# Designing a minibinder for Complexin-2

The target is Complexin-2 from Bacillota, possibly a single domain of it.

Target sequence: MKRNVQLPYELFVALIKFHLFQDDDYADEIATGLEQKLDALVRHELYAKYKTAPTEEEREKARQEYLDERGVRERFRW

Starting binder: DEEEEEDDEEDELDRALRRLYLAISALFLMAAIASSGLRSVLRMLDQAEAKGGGPPYVNIDMSGSPDFDSYMREFVRIRRA

The predicted pose of the binder on its target:
Amino acid sequence: MKRNVQLPYELFVALIKFHLFQDDDYADEIATGLEQKLDALVRHELYAKYKTAPTEEEREKARQEYLDERGVRERFRW
Amino acid sequence: DEEEEEDDEEDELDRALRRLYLAISALFLMAAIASSGLRSVLRMLDQAEAKGGGPPYVNIDMSGSPDFDSYMREFVRIRRA
């Protein structure tokens, strides 16, 4: 099974430098970029699940999963 | 402040565990890069530099890696710990 991961160009370069060249200066950039990518992936996945849910019950379930994935830090944004 | 040595021992173990986890995660990431071909990655970087700017996104074949999502989550968790 093929799995392709799409990364922003600068994040990809930082990962190469951190892991292959062992340049610890990129650790903060990597953490920030991965955090943003994780947020976007979770949001997109839950939104797609919400939009394609066949029943109201599944739509409510997808909403609950979204809230659980966002954690406490994002709750006050509502 | 005279009892710092016990803290150093636990900190040393914690650093070793984090380094081991990051090393294992890096091994999976490098395996994914190797599956895509390092020469292919370098070629993409060369093309981006020749055009005066890289592509906005890069696709990496992670077929050899069990879970890039887990790598991302653990990297962030360790860095923030």

Every structure and binding effect described here is predicted by computation rather than measured.

## Design 1

Problem: Assess whether the G54P variant is likely to gain or lose predicted affinity.

Solution: Likely neither. Proline stiffens a binder loop, but neither version has a reliable placement on the target. The starting binder remains the incumbent, the best design so far.

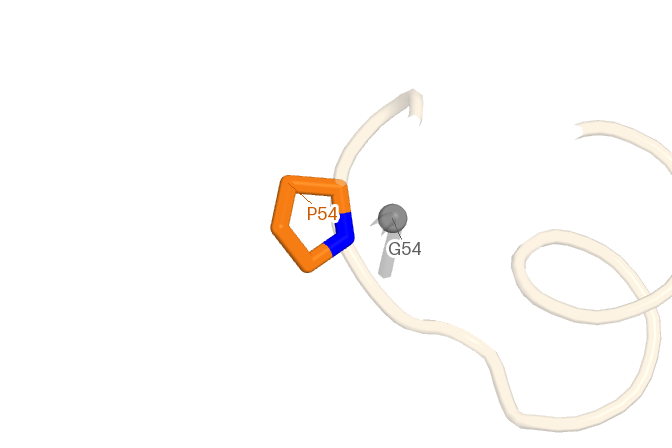
G54P, old side chain gray and new orange, with no target residue (otherwise blue) near enough to draw. Dashes in these pictures mark polar contacts in a single prediction; some don't hold up in repeat predictions, and the text doesn't count them.

## Design 2

Problem: Does A26T+L45R+G54Q make this a weaker binder in the prediction?

Solution: No, predicted binding is about unchanged. With these substitutions in helix 1, helix 2 and a loop, the binder's position is still uncertain, and none is kept.

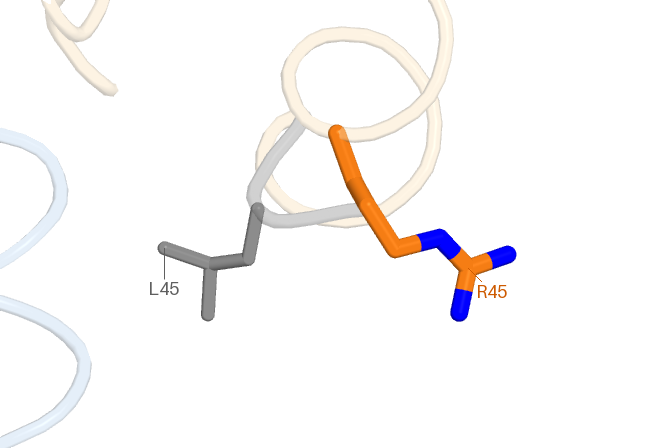
L45R, with no target residue close enough to show.

## Design 3

Problem: State whether M30G+I60K+R79N is favourable or unfavourable for modelled binding.

Solution: Neither; it looks neutral. Helix 1, the strand and helix 3 each change, with no dependable contacts to compare. The incumbent stays.

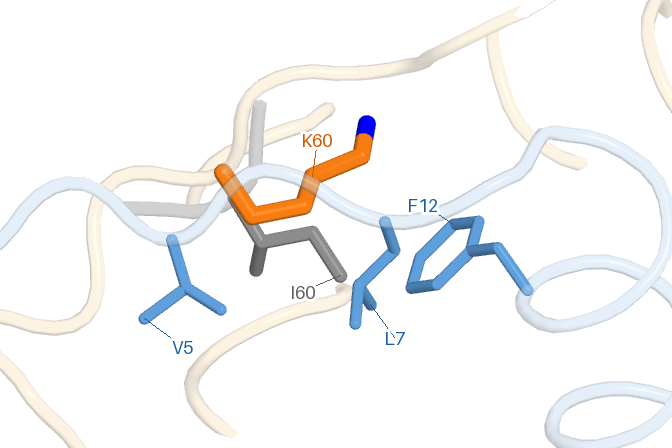
I60K with target Val5, Leu7 and Phe12.

## Design 4

Problem: Would V41Y+M62E+Y71Q be expected to bind less well than the incumbent?

Solution: Yes, it is predicted to bind less well and is dropped. The substitutions lie in helix 2, a loop and helix 3. Neither binder docks convincingly, so contacts cannot explain the decline.

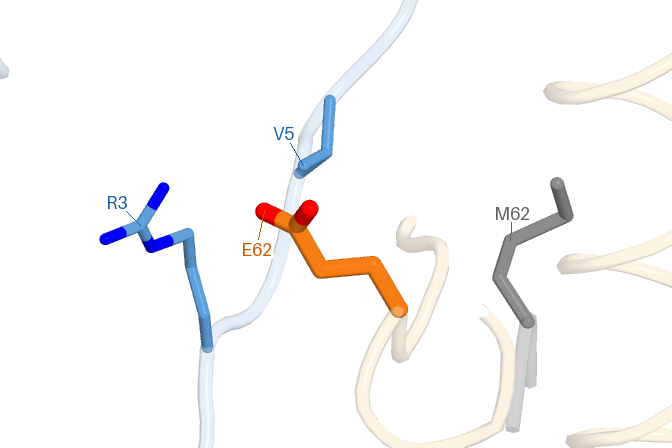
M62E with target Arg3 and Val5.

## Design 5

Problem: Assess whether S63T is likely to gain or lose computed affinity.

Solution: It is predicted to gain a great deal and becomes the incumbent. The previously unplaced binder now has a defined position. Its loop residue Thr63 rests against target Lys2 and hydrogen-bonds to the backbone of target Arg3 through both backbone and side chain. Serine also has a hydroxyl, so threonine's extra methyl may help by adding packing and favouring an extended backbone.

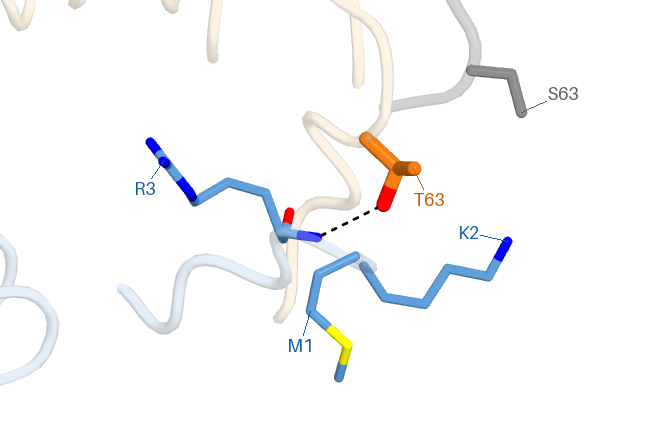
S63T with target Met1, Lys2 and Arg3.

## Design 6

Problem: Does G53R weaken predicted binding?

Solution: No, it stays about the same, and the substitution is not kept. Neither glycine nor arginine at this loop position touches the target consistently. Binder Ala26 gains contact with target His19, without evident benefit.

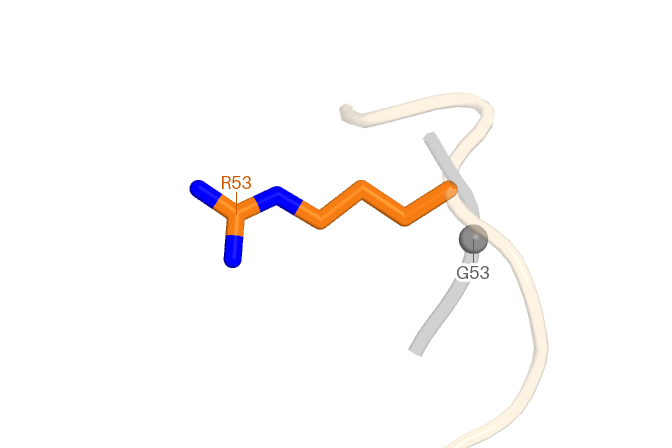
G53R, with no target residue within drawing range.

## Design 7

Problem: State whether I24L+M62D+R79W is favourable or unfavourable for predicted binding.

Solution: Strongly unfavourable; the incumbent stays. In helix 1, Leu24 loses isoleucine's contact with target Leu34, while loop residue Asp62 keeps methionine's partners. In helix 3, Trp79 trades arginine's salt bridges to target Asp39 and Glu69 for packing against target Phe18 and Ala27. The binder shifts, and its Tyr21 leaves target Ala31 and Leu34. The new contacts apparently do not repay these losses.

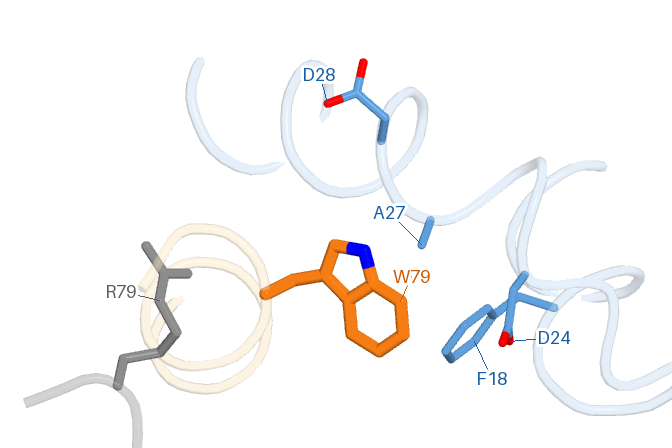
R79W with target Phe18, Asp24, Ala27 and Asp28.

## Design 8

Problem: Would S25D+F28M+F75Y be expected to bind less well than the incumbent?

Solution: Yes, far less well in the model, and it is discarded. In the incumbent, Ser25 hydrogen-bonds to target His19, Phe28 lies against target Val5, Leu7 and Leu34, and Phe75 covers target Leu38, Asp39 and Val42. The variant has no reliable placement. Burying aspartate beside target Leu15 may be costly, but that substitution is not isolated.

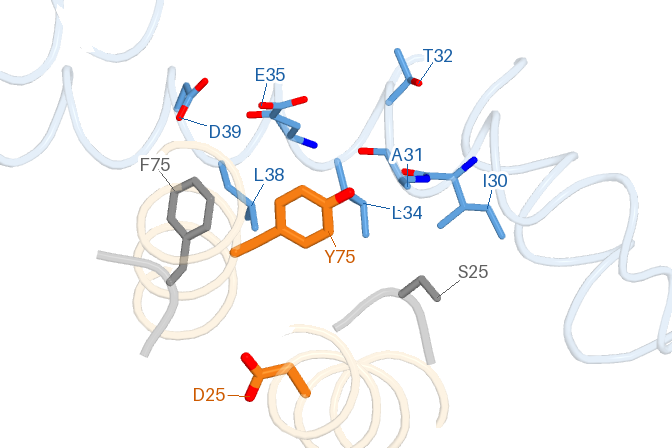
F75Y and S25D with target residues including Leu34, Leu38 and Asp39.

## Design 9

Problem: Assess whether L22Y+F28T+F68N is likely to gain or lose modelled affinity.

Solution: It is predicted to lose affinity and is not kept. In helix 1, Tyr22 adds target Ala27 to leucine's contacts, but Thr28 exchanges target Val5, Leu7 and Leu34 for Leu15 alone. In helix 3, Asn68 loses phenylalanine's hold on target Arg3 and Val5. Smaller polar side chains probably cover this largely hydrophobic patch poorly.

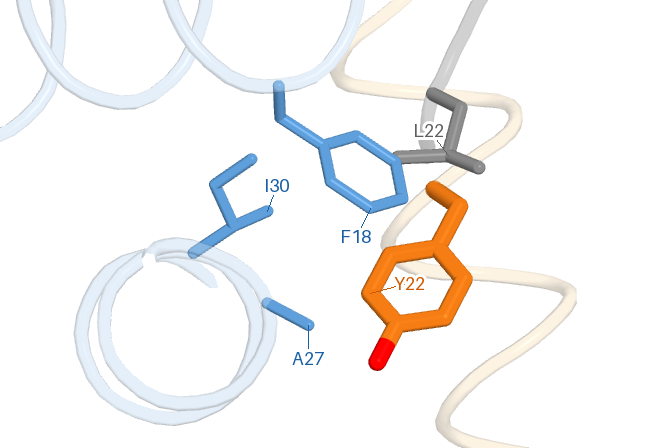
L22Y with target Phe18, Ala27 and Ile30.

## Design 10

Problem: Does L45S+I60L+M62S make this a weaker binder in the model?

Solution: Yes, weaker as modelled; the incumbent stays. In helix 2, Ser45 keeps target Ile16 but loses Lys17 and Phe21. Strand residue Leu60 retains its backbone pairing but leaves target Phe12 for Val5. Binder Ser62 only grazes target Arg3, losing a backbone hydrogen bond, and Thr63 loses its side-chain bond there. Reduced packing and a loosened loop may both contribute.

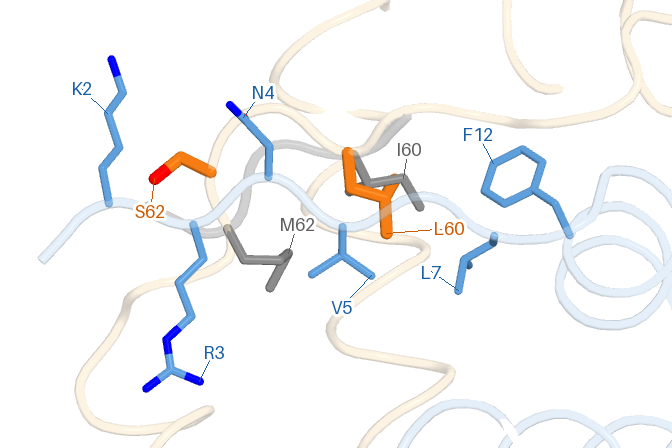
I60L and M62S with target residues including Arg3, Val5, Leu7 and Phe12.

## Design 11

Problem: State whether L29R is favourable or unfavourable for computed binding.

Solution: Very unfavourable, and it is dropped. Leu29 in binder helix 1 nestles among target Phe12, Ile16, His19 and Leu20. With arginine, no convincing complex emerges, probably because this mostly nonpolar pocket cannot accommodate a long, charged side chain.

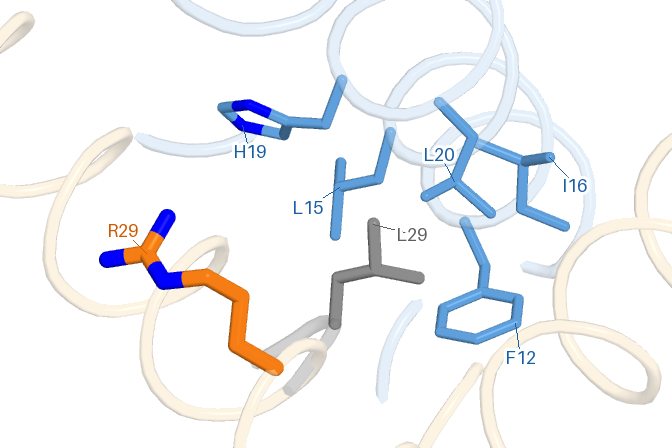
L29R with target Phe12, Leu15, Ile16, His19 and Leu20.

## Design 12

Problem: Would E49D be expected to bind less well than the incumbent?

Solution: Yes, predicted binding falls, so Glu49 stays. This helix 2 glutamate has no steady target partner, whereas aspartate forms a salt bridge with target Lys17. Binder Phe75 meanwhile loses target Asp39. The contacts do not clearly explain the result; aspartate's lower helix propensity may matter.

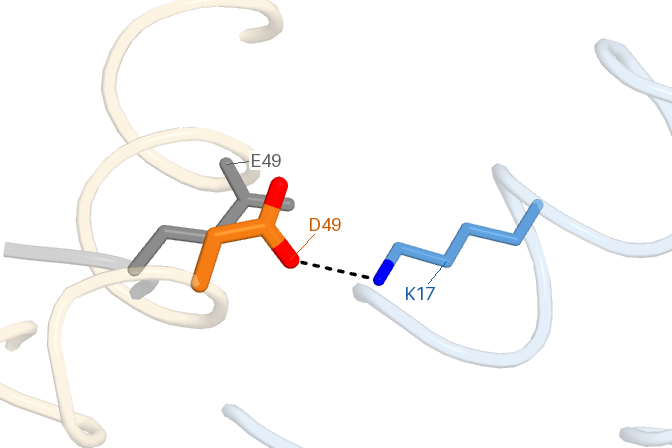
E49D with target Lys17.

## Design 13

Problem: Assess whether Y21F+V41I+L42I is likely to gain or lose predicted affinity.

Solution: It is expected to lose a great deal and is discarded. The incumbent's Tyr21 lies along target Ala31, Leu34, Glu35 and Leu38. In helix 2, Val41 meets target Phe12 and Ile16, while Leu42 makes only glancing contact. The variant no longer docks reliably, and the cause among these conservative substitutions is unresolved.

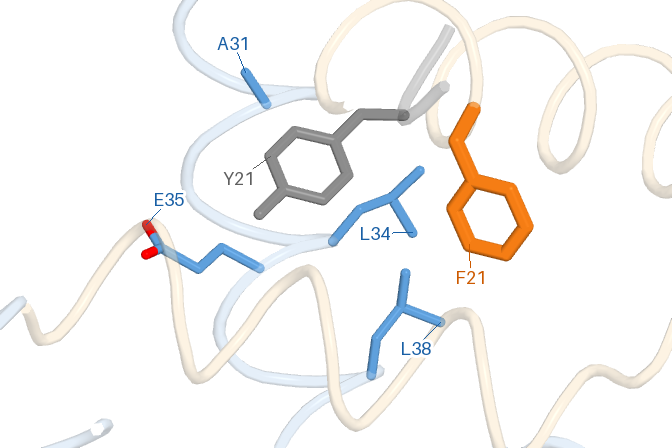
Y21F with target Ala31, Leu34, Glu35 and Leu38.

## Design 14

Problem: Does F28L+G54P+M72L weaken modelled binding?

Solution: No, it is predicted to bind more strongly and becomes the incumbent. Binder Leu28 keeps target Val5 and Leu7 but loses Leu34. Loop residue Pro54 presses against target Tyr9, which glycine only brushes. In helix 3, Leu72 meets target Leu41 and Val42 instead of Leu38. Binder Asn59 also gains a hydrogen bond to target Asn4.

Better nonpolar fit is plausible, though no substitution earns sole credit. G54P is neutral in design 1, so any benefit may require an already docked binder.

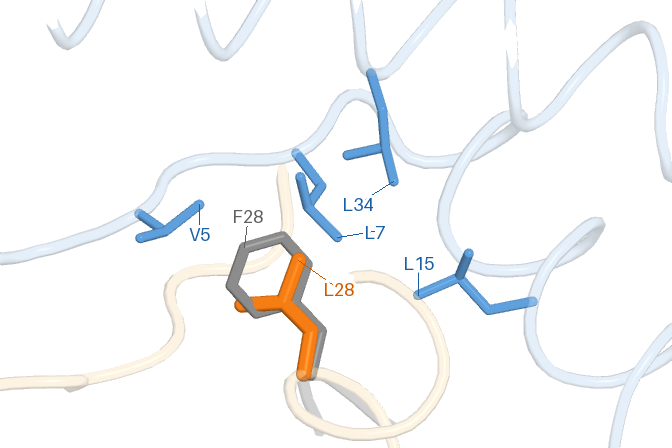
F28L with target Val5, Leu7, Leu15 and Leu34.

## Design 15

Problem: State whether Q47R+V58P+M62F is favourable or unfavourable for predicted binding.

Solution: Unfavourable; the incumbent stays. In helix 2, Arg47 loses a faint contact with target Tyr9. Strand residue Pro58 keeps a backbone bond to target Leu7, while Phe62 loses packing against target Arg3. Binder Leu29 also loses target Phe12. Proline lacks an amide hydrogen and may suit the strand poorly, but its effect is not isolated.

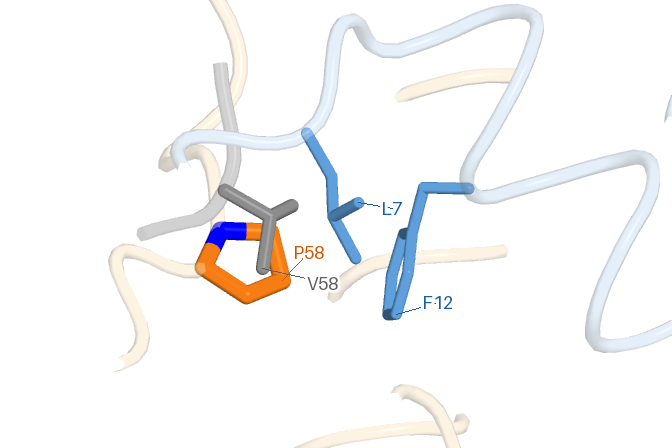
V58P with target Leu7 and Phe12.

## Design 16

Problem: Would M44L+F68W+R79N be expected to bind less well than the incumbent?

Solution: Yes, predicted binding is far weaker, and it is dropped. The incumbent's Met44 contacts target Tyr9 and Phe12, its Phe68 meets target Arg3, Val5 and Leu41, and its Arg79 pairs with target Asp39. The variant's position is uncertain. Crowding by tryptophan and loss of the positive charge are possible causes.

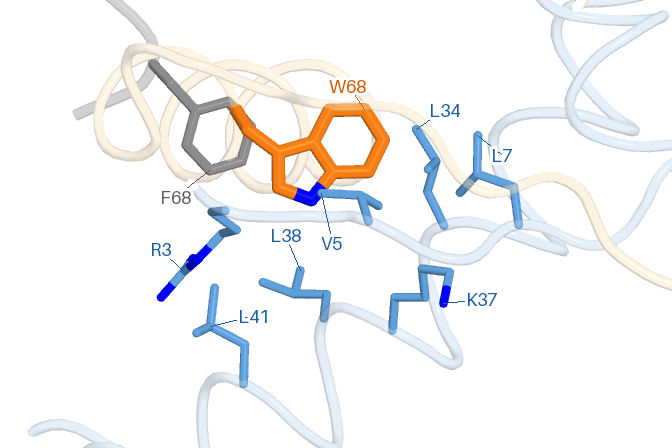
F68W with target residues including Arg3, Val5, Leu38 and Leu41.

## Design 17

Problem: Assess whether D69E+F75H+R79K is likely to gain or lose computed affinity.

Solution: It is predicted to gain affinity, and all three helix 3 substitutions are kept. Binder Glu69 preserves the salt bridge to target Arg3, although it approaches the like-charged target Glu45. Binder His75 keeps target Leu38, loses Val42 and now hydrogen-bonds to Asp39. Binder Lys79 bridges to target Glu35 as well as Asp39. Together they probably match this acidic surface better.

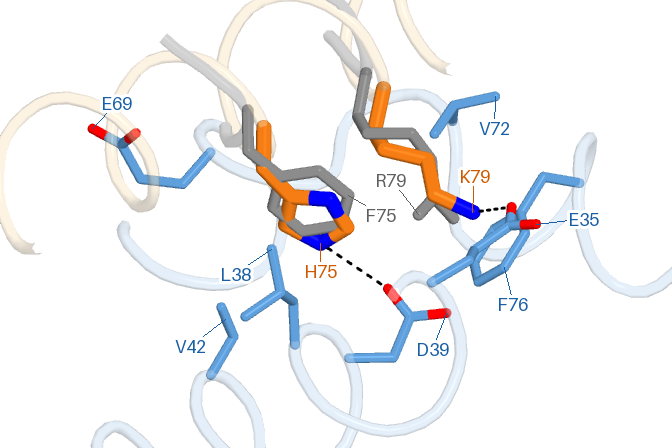
R79K and F75H with target residues including Glu35, Leu38, Asp39 and Val42.

## Design 18

Problem: Does Y21N+A48F+N59F make this a weaker binder in the prediction?

Solution: Yes, weaker as modelled, and it is not kept. Binder Asn21 hydrogen-bonds to the backbone of target Ala31 but loses tyrosine's packing against target Leu34 and Leu38. In helix 2, Phe48 reaches target Glu10 and Val13 but loses a backbone bond to Tyr9. Strand residue Phe59 forfeits hydrogen bonds to target Asn4 and Gln6. These losses seem to outweigh the added packing.

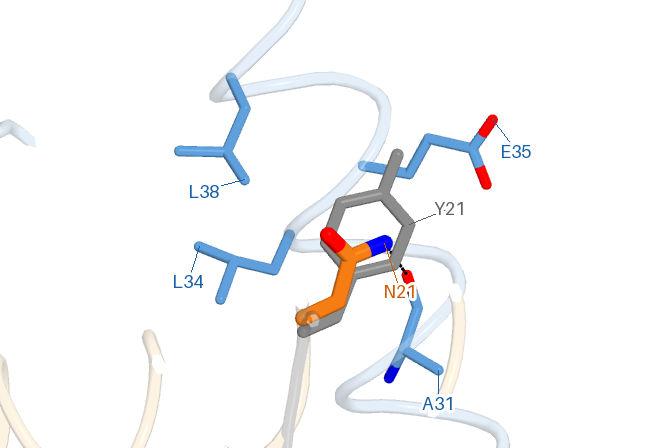
Y21N with target Ala31, Leu34, Glu35 and Leu38.

## What the target wants from a binder

The best overall is design 17, predicted to bind far better than the start. It carries F28L+G54P+S63T+D69E+M72L+F75H+R79K.

Final sequence: DEEEEEDDEEDELDRALRRLYLAISALLLMAAIASSGLRSVLRMLDQAEAKGGPPPYVNIDMTGSPDFESYLREHVRIKRA

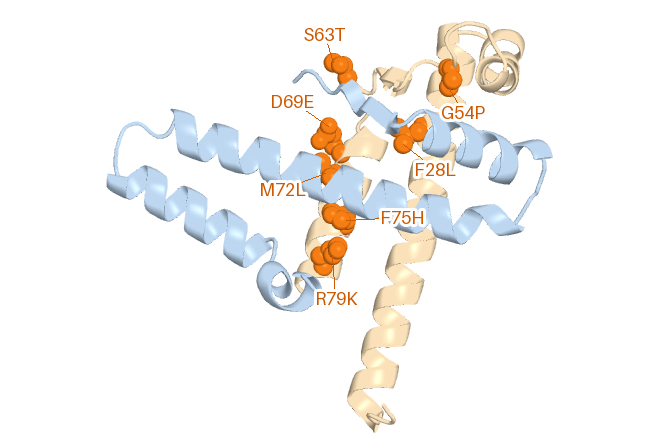
The final complex, target pale blue and binder pale orange, with side chains that differ from the start as orange spheres.

The predictions favour backbone pairing of binder Pro56, Val58, Ile60, Met62 and Thr63 with target Tyr9, Leu7, Val5 and Arg3. Threonine at 63 gives the only gain traced to one substitution. Alongside, binder Asn59 supplies side-chain hydrogen bonds and Pro54 meets target Tyr9.

They also favour hydrophobic cover: binder Leu29, Val41, Met44 and Leu45 around target Phe12 and Ile16, binder Leu28 and Phe68 over target Val5, and binder Tyr21 and Leu72 along target Leu34, Leu38 and Val42. Polar partners complete the modelled interface, with binder Ser25 facing target His19, binder Arg18 and Glu69 pairing with target Asp28 and Arg3, and binder His75 and Lys79 at the target's acidic Glu35 and Asp39 patch.

The predictions argue directly against arginine at binder position 29 and aspartate at 49, despite the latter's new salt bridge. Less certainly, because the substitutions come in groups, they disfavour small polar residues at 28, 45, 62 and 68, proline at 58, replacing Tyr21, and removing the positive charge at 79.